Student: How does an antibody grip a surface where lysines and arginines crowd around hydrophobic side chains? That is the problem at this site on the S23 ribosomal protein from Bacteroidota.

The target sequence is: MVEKTKFKFEKLRIWQDAMNLGEQINLIADDFPKKEAYNLSSQICRAADSVALNISEGSIVQSKPEFRKFLGYSVRSLAEVVTCLYKASNRAYISDKEFEKLYDCCFKLMNMIIAFRNKI

The starting antibody Fv is: VH: QVQLVQSGAEVKKPGSSVKVSCKASGGNFIYAITHWVRQAPGQGLEWMGGIFPFFDTTDYNQRFKGRVTITADESTSTAYMELSSLRSEDTAVYYCARDSDESTAIGGFAYWGQGTLVTVSS VL: DIVMTQTPLSLSVTPGQPASISCRSSQSLLDEFGLNLLHWYLQKPGQSPQLLIYFASNRASGVPDRFSGSGSGTDFTLKISRVEAEDVGVYYCMQDTPDTHTFGQGTKLEIK

A model of the two together, with the target as the first chain:
Amino acid sequence: MVEKTKFKFEKLRIWQDAMNLGEQINLIADDFPKKEAYNLSSQICRAADSVALNISEGSIVQSKPEFRKFLGYSVRSLAEVVTCLYKASNRAYISDKEFEKLYDCCFKLMNMIIAFRNKI
Amino acid sequence: QVQLVQSGAEVKKPGSSVKVSCKASGGNFIYAITHWVRQAPGQGLEWMGGIFPFFDTTDYNQRFKGRVTITADESTSTAYMELSSLRSEDTAVYYCARDSDESTAIGGFAYWGQGTLVTVSS
Amino acid sequence: DIVMTQTPLSLSVTPGQPASISCRSSQSLLDEFGLNLLHWYLQKPGQSPQLLIYFASNRASGVPDRFSGSGSGTDFTLKISRVEAEDVGVYYCMQDTPDTHTFGQGTKLEIK
Repeated sequence: MVEKTKFKFEKLRIWQDAMNLGEQINLIADDFPKKEAYNLSSQICRAADSVALNISEGSIVQSKPEFRKFLGYSVRSLAEVVTCLYKASNRAYISDKEFEKLYDCCFKLMNMIIAFRNKI
Repeated sequence: QVQLVQSGAEVKKPGSSVKVSCKASGGNFIYAITHWVRQAPGQGLEWMGGIFPFFDTTDYNQRFKGRVTITADESTSTAYMELSSLRSEDTAVYYCARDSDESTAIGGFAYWGQGTLVTVSS
Repeated sequence: DIVMTQTPLSLSVTPGQPASISCRSSQSLLDEFGLNLLHWYLQKPGQSPQLLIYFASNRASGVPDRFSGSGSGTDFTLKISRVEAEDVGVYYCMQDTPDTHTFGQGTKLEIK
């Protein structure tokens, strides 16, 4: 893996936190029952990964209106993650502590993205 | 913690230009917008424009269109505001101010420089 | 563009008494995520402005809890529950929409 950061989005805290969220979601979804492989596991992983993907895609075009649009997509993907976390909790796939940790991560990241979007 | 240090006071003649600097220390200069705000004697605050170094893009208050130029130098973490065709009405304190960067959910202009008095007189 | 109107423009308050400052915008400052793009600043005598309240109701770091912000859309209020001597200065609201930023005229707070 390249150690030097060459893309400006690599140092964005919101991108880094979104990448970490995607990793955490991937780990918990890997433990969901096999029946969920093409349902809840697939849905939550796609949504979680989309948060960082939208941040990076929006950042590269060097257009403030375009970046704001993609940051909006990232916020929408976080809402999908939260909904999937509730479903996972309701189905007893994750503990209350796991739910609370990831729920709080999503909420904090959402507020950071919204605040950043409104500044640019 | 972020600190913004501005260049010193200037006395200018009408028709000339002034360039005020704003050096940032701490925080992430590239990922925050640096704004310029002026305050004429006994008057309120007036936003002049801002620069987003991440895209190297600027926004200007239309009232200053054509007279103000805002730039940034990433290597020195310094923003600049140049106001041309100076008039006596441009006598004011010029502030730089900065948003918090993307690592917080804080809004508004979180950090302010000490201000630079520019006096325009014959 | 967006006009910010503060009332009153001047306020003289006995220490320990409450104060209230109104700020009205010509357009709604409520964004699509339900965030009010309105901030309050205090400029103490001889000082640079400092952030007091962001997004209408959130206190900035180090701001005492006697300061509170409220309102939504076009009408906003800054309240000081018990005015102290160090609260003297000029209070500004500012709209923070993506295109432009506009300050209110300022409200000068003095101690009687």

Tutor: It has to cover nonpolar surface while leaving the charges with water or a polar partner. Every structure and binding effect we discuss is computed, and none is measured. Numbering is sequential along each chain; antibody residues carry VH or VL, and unlabelled residues belong to the target.

Student: VH I33, in CDR-H1, rests against target I120. What does VH I33W do?

Tutor: Predicted affinity is lower, so the starting design remains our reference, the best so far. The tryptophan leaves I120 for K119 and hydrogen-bonds to its backbone. Meanwhile VH F52 loses K64 and VH F54 loses F67, suggesting that the bulky ring disturbs the neighbouring loop's fit.

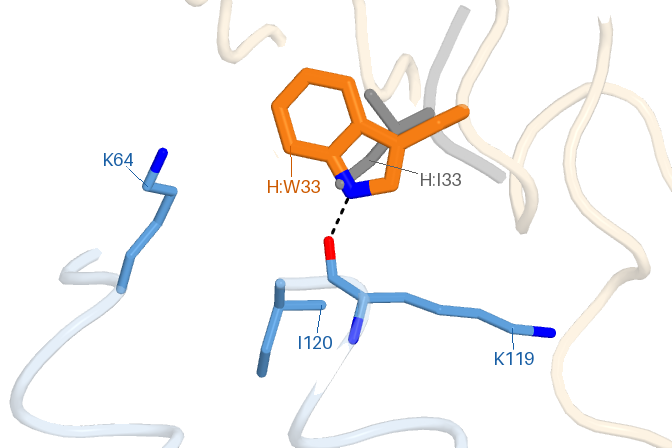
VH I33W near target K64, K119 and I120, with the old side chain gray, the new one orange and target residues blue. Each close-up shows one of several predicted models, with close polar atoms joined by dashes; the text counts only contacts that most of the models share.

Student: In CDR-H2, VH F55 spans S59, Q62, S63, K64 and F67, while VH A105 in CDR-H3 touches N111. What about VH F55L/A105S?

Tutor: Predicted affinity is about the same, and neither substitution is kept. Leucine retains Q62, K64 and F67, serine still meets N111, and VH T57 replaces VH F52 against K64. A smaller hydrophobic side chain may suffice at VH 55, though the pair could hide offsetting effects.

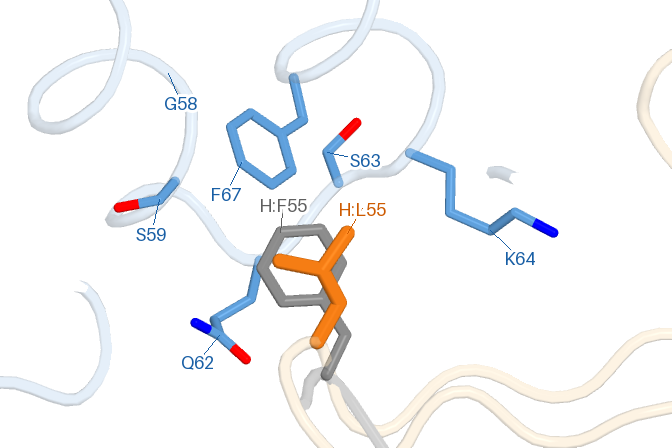
VH F55L beside target S59, Q62, S63, K64 and F67.

Student: In CDR-H3, VH S100 hydrogen-bonds to K119 through both backbone and side chain, and VH S103 lies against R13. How does VH S100K/S103R fare?

Tutor: It gives a large predicted loss, and the serines stay. The mutant cannot be placed reliably on the target, so its contacts are unknown. Long cationic side chains beside K119 and R13 plausibly cause repulsion or crowding, but neither can be blamed individually.

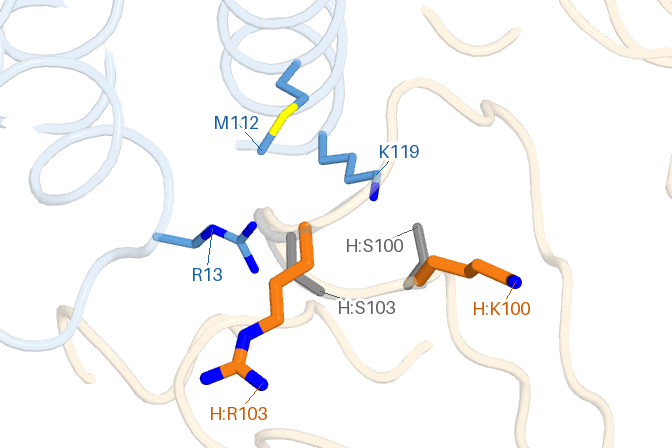
VH S100K/S103R with target R13, M112 and K119.

Student: VH Y31, in CDR-H1, sits against K11 and L12 and hydrogen-bonds to the K8 backbone. What happens with VH Y31F?

Tutor: There is a predicted gain, and this mutant becomes the reference. Phenylalanine keeps K11 and L12 and gives up the hydrogen bond. Perhaps that bond does not repay the cost of taking the hydroxyl out of water; the contacts alone don't explain the gain.

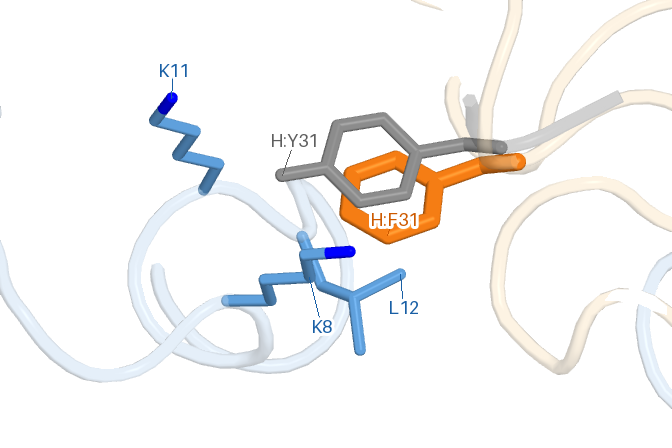
VH Y31F next to target K8, K11 and L12.

Student: In this reference, VH E102 of CDR-H3 touches L12, R13 and F116 and hydrogen-bonds to the R13 backbone. And VH E102D?

Tutor: Predicted affinity is higher, so it joins VH Y31F in the reference. Aspartate keeps those contacts, touches I14 and also bonds to the I14 backbone. The shorter side chain may seat its carboxylate better against the backbone NH groups. However, glutamate makes that I14 bond in the starting design, so the bond may not be the whole reason.

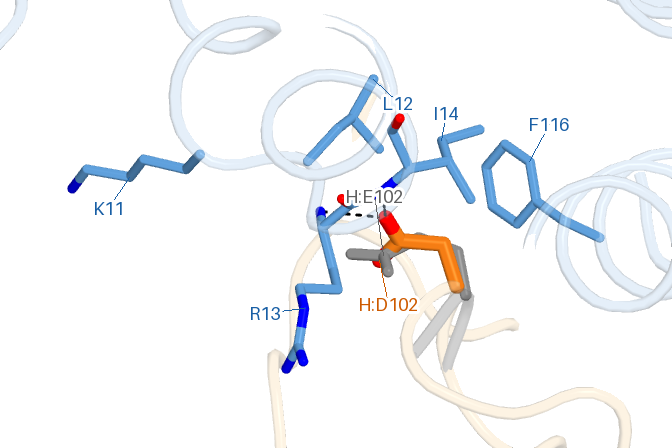
VH E102D among target L12, R13, I14 and F116.

Student: VL D99, in CDR-L3, now forms a salt bridge with R68. What does VL D99E change?

Tutor: Little in predicted affinity, and aspartate stays. Glutamate only grazes R68, which suggests that this salt bridge contributes little, as is common for ion pairs exposed to water.

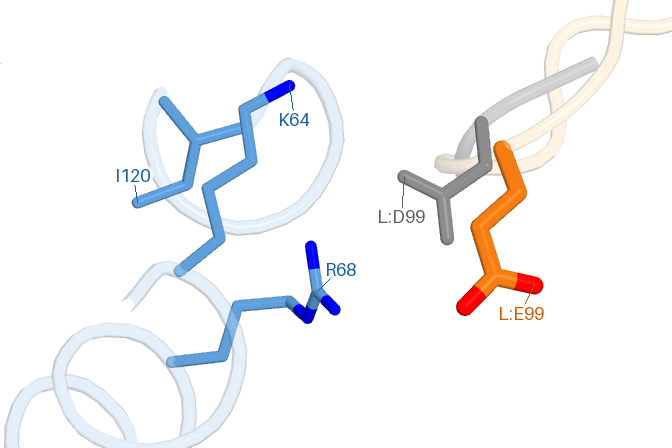
VL D99E with target K64, R68 and I120.

Student: VH N28, in CDR-H1, just brushes K11. How does VH N28T compare?

Tutor: It is predicted to be level with the reference and is not kept. Threonine has no persistent target contact, so this position probably lies at the margin of the interface.

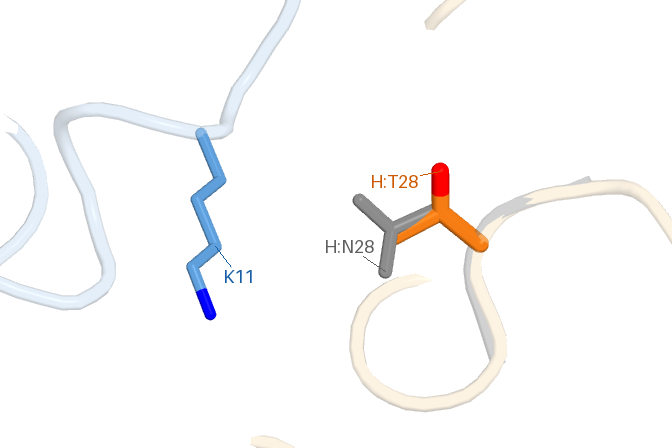
VH N28T and target K11.

Student: Return to VH S100 and its hydrogen bonds to K119. What about VH S100T?

Tutor: Predicted affinity hardly moves, and serine stays. Threonine preserves the backbone and side-chain bonds. The position seems to accept either small hydroxyl residue, with no evident benefit from the extra methyl.

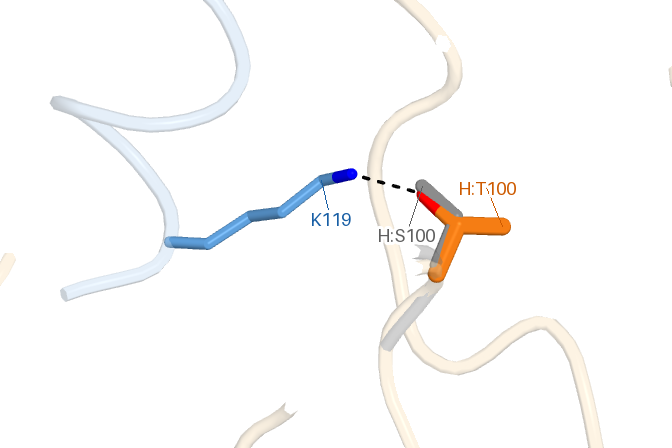
VH S100T beside target K119.

Student: VH I30 in CDR-H1 contacts K8, and VH F52 in CDR-H2 lies against K64, F116 and I120. What comes of VH I30V/F52I?

Tutor: A predicted loss, leaving the reference unchanged. Valine makes no lasting contact, and isoleucine only skims K64 and I120. VH F31 shifts from K11 to K8 and F116, VH I33 loses I120, and VH F55 loses S59. The aromatic ring may fill space that isoleucine cannot, but the shortened VH 30 could also contribute.

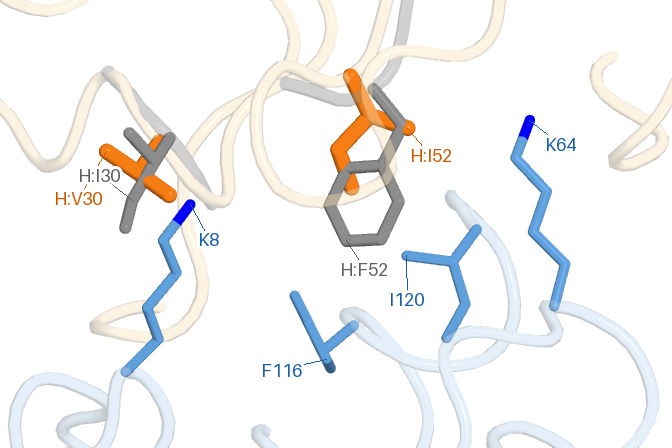
VH I30V/F52I with target K8, K64, F116 and I120.

Student: In CDR-L1, VL D31 has no stable target contact, and VL L35 touches I114. What does VL D31A/L35Q do?

Tutor: This pair brings a predicted gain, and both substitutions enter the reference. Glutamine keeps I114 and adds a hydrogen bond to N118, which the alanine lightly brushes. VL E32 also gains a salt bridge with R76. The amide may suit this boundary between nonpolar and polar surface, and removing the aspartate may let the loop settle differently; their shares cannot be separated.

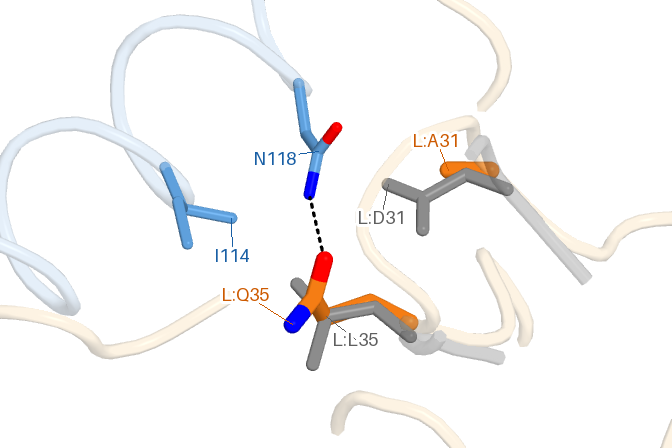
VL D31A/L35Q near target I114 and N118.

Student: VH D99, in CDR-H3, rests against K119. What if VH D99N removes its charge?

Tutor: Predicted affinity is essentially unchanged, so aspartate stays. Asparagine still meets K119, and VH F54 picks up F9. The charge appears dispensable here, despite the neighbouring lysine.

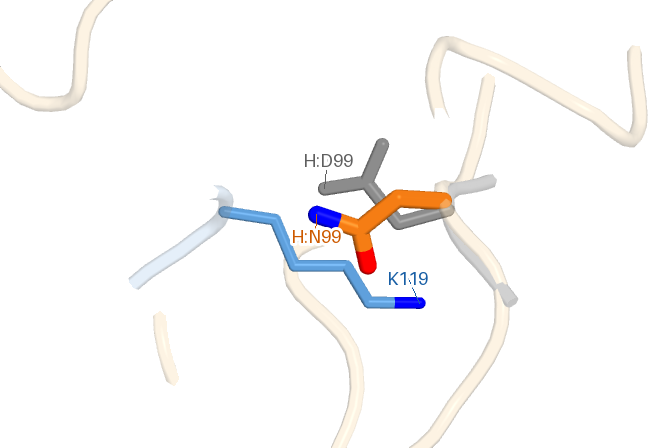
VH D99N next to target K119.

Student: VL F33, in CDR-L1, covers G72, V75, I114 and R117. How does VL F33E fare?

Tutor: Predicted affinity is lower, and phenylalanine is retained. Glutamate keeps I114 and forms a salt bridge with R117, while VL D99 regains its bridge with R68. But contact with G72 and V75 disappears. The ion pairs apparently do not compensate for uncovering that nonpolar patch.

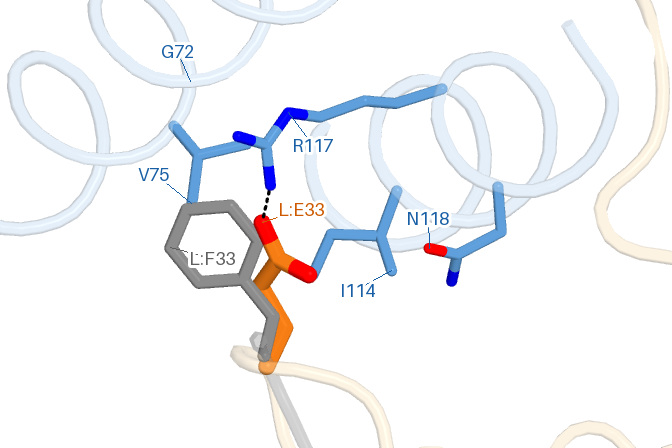
VL F33E with target G72, V75, I114 and R117.

Student: VH F31 touches K11 and L12, and VL F33 covers the patch we just discussed. What about VH F31K/VL F33Y?

Tutor: The predicted loss is large, and both phenylalanines stay. Lysine touches L12 and hydrogen-bonds to the K11 backbone, while its own backbone bonds to K119. Tyrosine keeps V75, I114 and R117 but loses G72. CDR-H2 also shifts: VH F54 gains L12 and a backbone bond to K8, VH F55 gains I120, both lose S59, and VH F52 loses K64. A positive charge near target lysines, or a hydroxyl on nonpolar surface, could be costly; this mutant doesn't distinguish them.

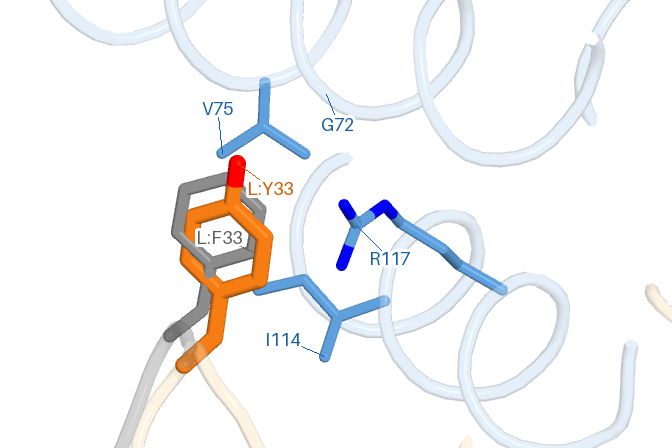
VL F33Y beside target G72, V75, I114 and R117.

Student: VL E32, in CDR-L1, forms salt bridges with R76 and R117. What does VL E32D do?

Tutor: It makes no appreciable difference to predicted affinity, and glutamate stays. The shorter aspartate pairs only with R117, suggesting that the R76 bridge adds little.

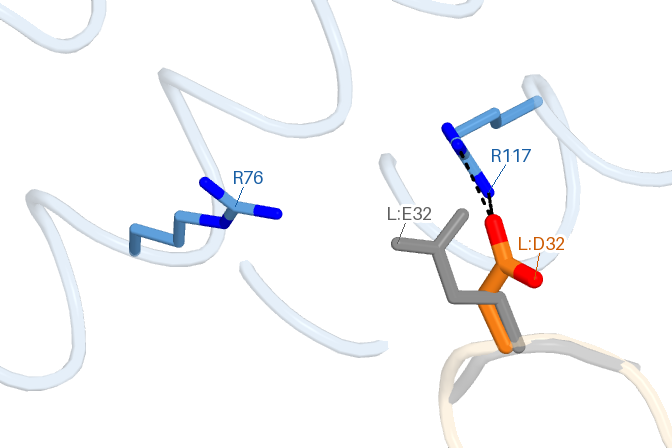
VL E32D with target R76 and R117.

Student: Which design is best overall?

Tutor: The one carrying VH Y31F/E102D and VL D31A/L35Q. Its predicted affinity is far higher than the starting design's, and its interface is modelled with confidence.

Its sequence is: VH: QVQLVQSGAEVKKPGSSVKVSCKASGGNFIFAITHWVRQAPGQGLEWMGGIFPFFDTTDYNQRFKGRVTITADESTSTAYMELSSLRSEDTAVYYCARDSDDSTAIGGFAYWGQGTLVTVSS VL: DIVMTQTPLSLSVTPGQPASISCRSSQSLLAEFGQNLLHWYLQKPGQSPQLLIYFASNRASGVPDRFSGSGSGTDFTLKISRVEAEDVGVYYCMQDTPDTHTFGQGTKLEIK

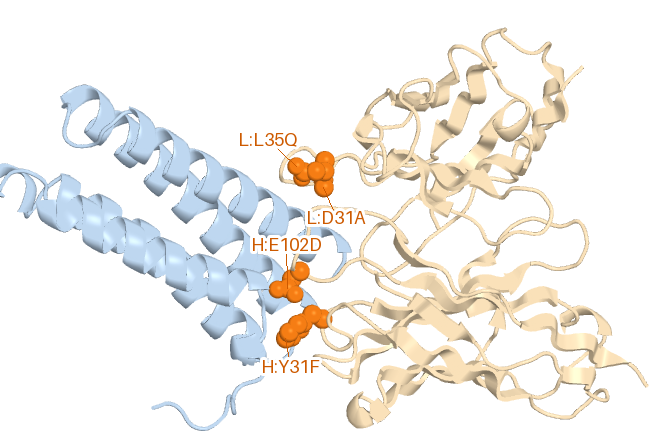
The whole final complex, with the target pale blue, the antibody pale orange and side chains that differ from the start as orange spheres.

Student: So what does this target want from a binder?

Tutor: The predictions favor hydrophobic cover between the charges: VH F31 on K11 and L12, VH F52 on F116 and I120, VH F54 and VH F55 around F67, and VL F33 over V75 and I114. Leucine appears tolerable at VH 55.

They also favor well-placed polar groups: aspartate at VH 102 for the R13 and I14 backbone, serine or threonine at VH 100 for K119, and glutamine at VL 35 for N118, together with alanine at VL 31. Acidic VH D59, VH E74 and VL E32 pair with K64, K8 and R117, respectively, though not every salt bridge seems to matter.

They disfavor tryptophan's bulk at VH 33, shrinking VH 30 and VH 52 together, and the mutants that bring positive charge near K11, R13 or K119. Even on this basic surface, they favor keeping the nonpolar ring at VL 33 over trading it for a salt bridge.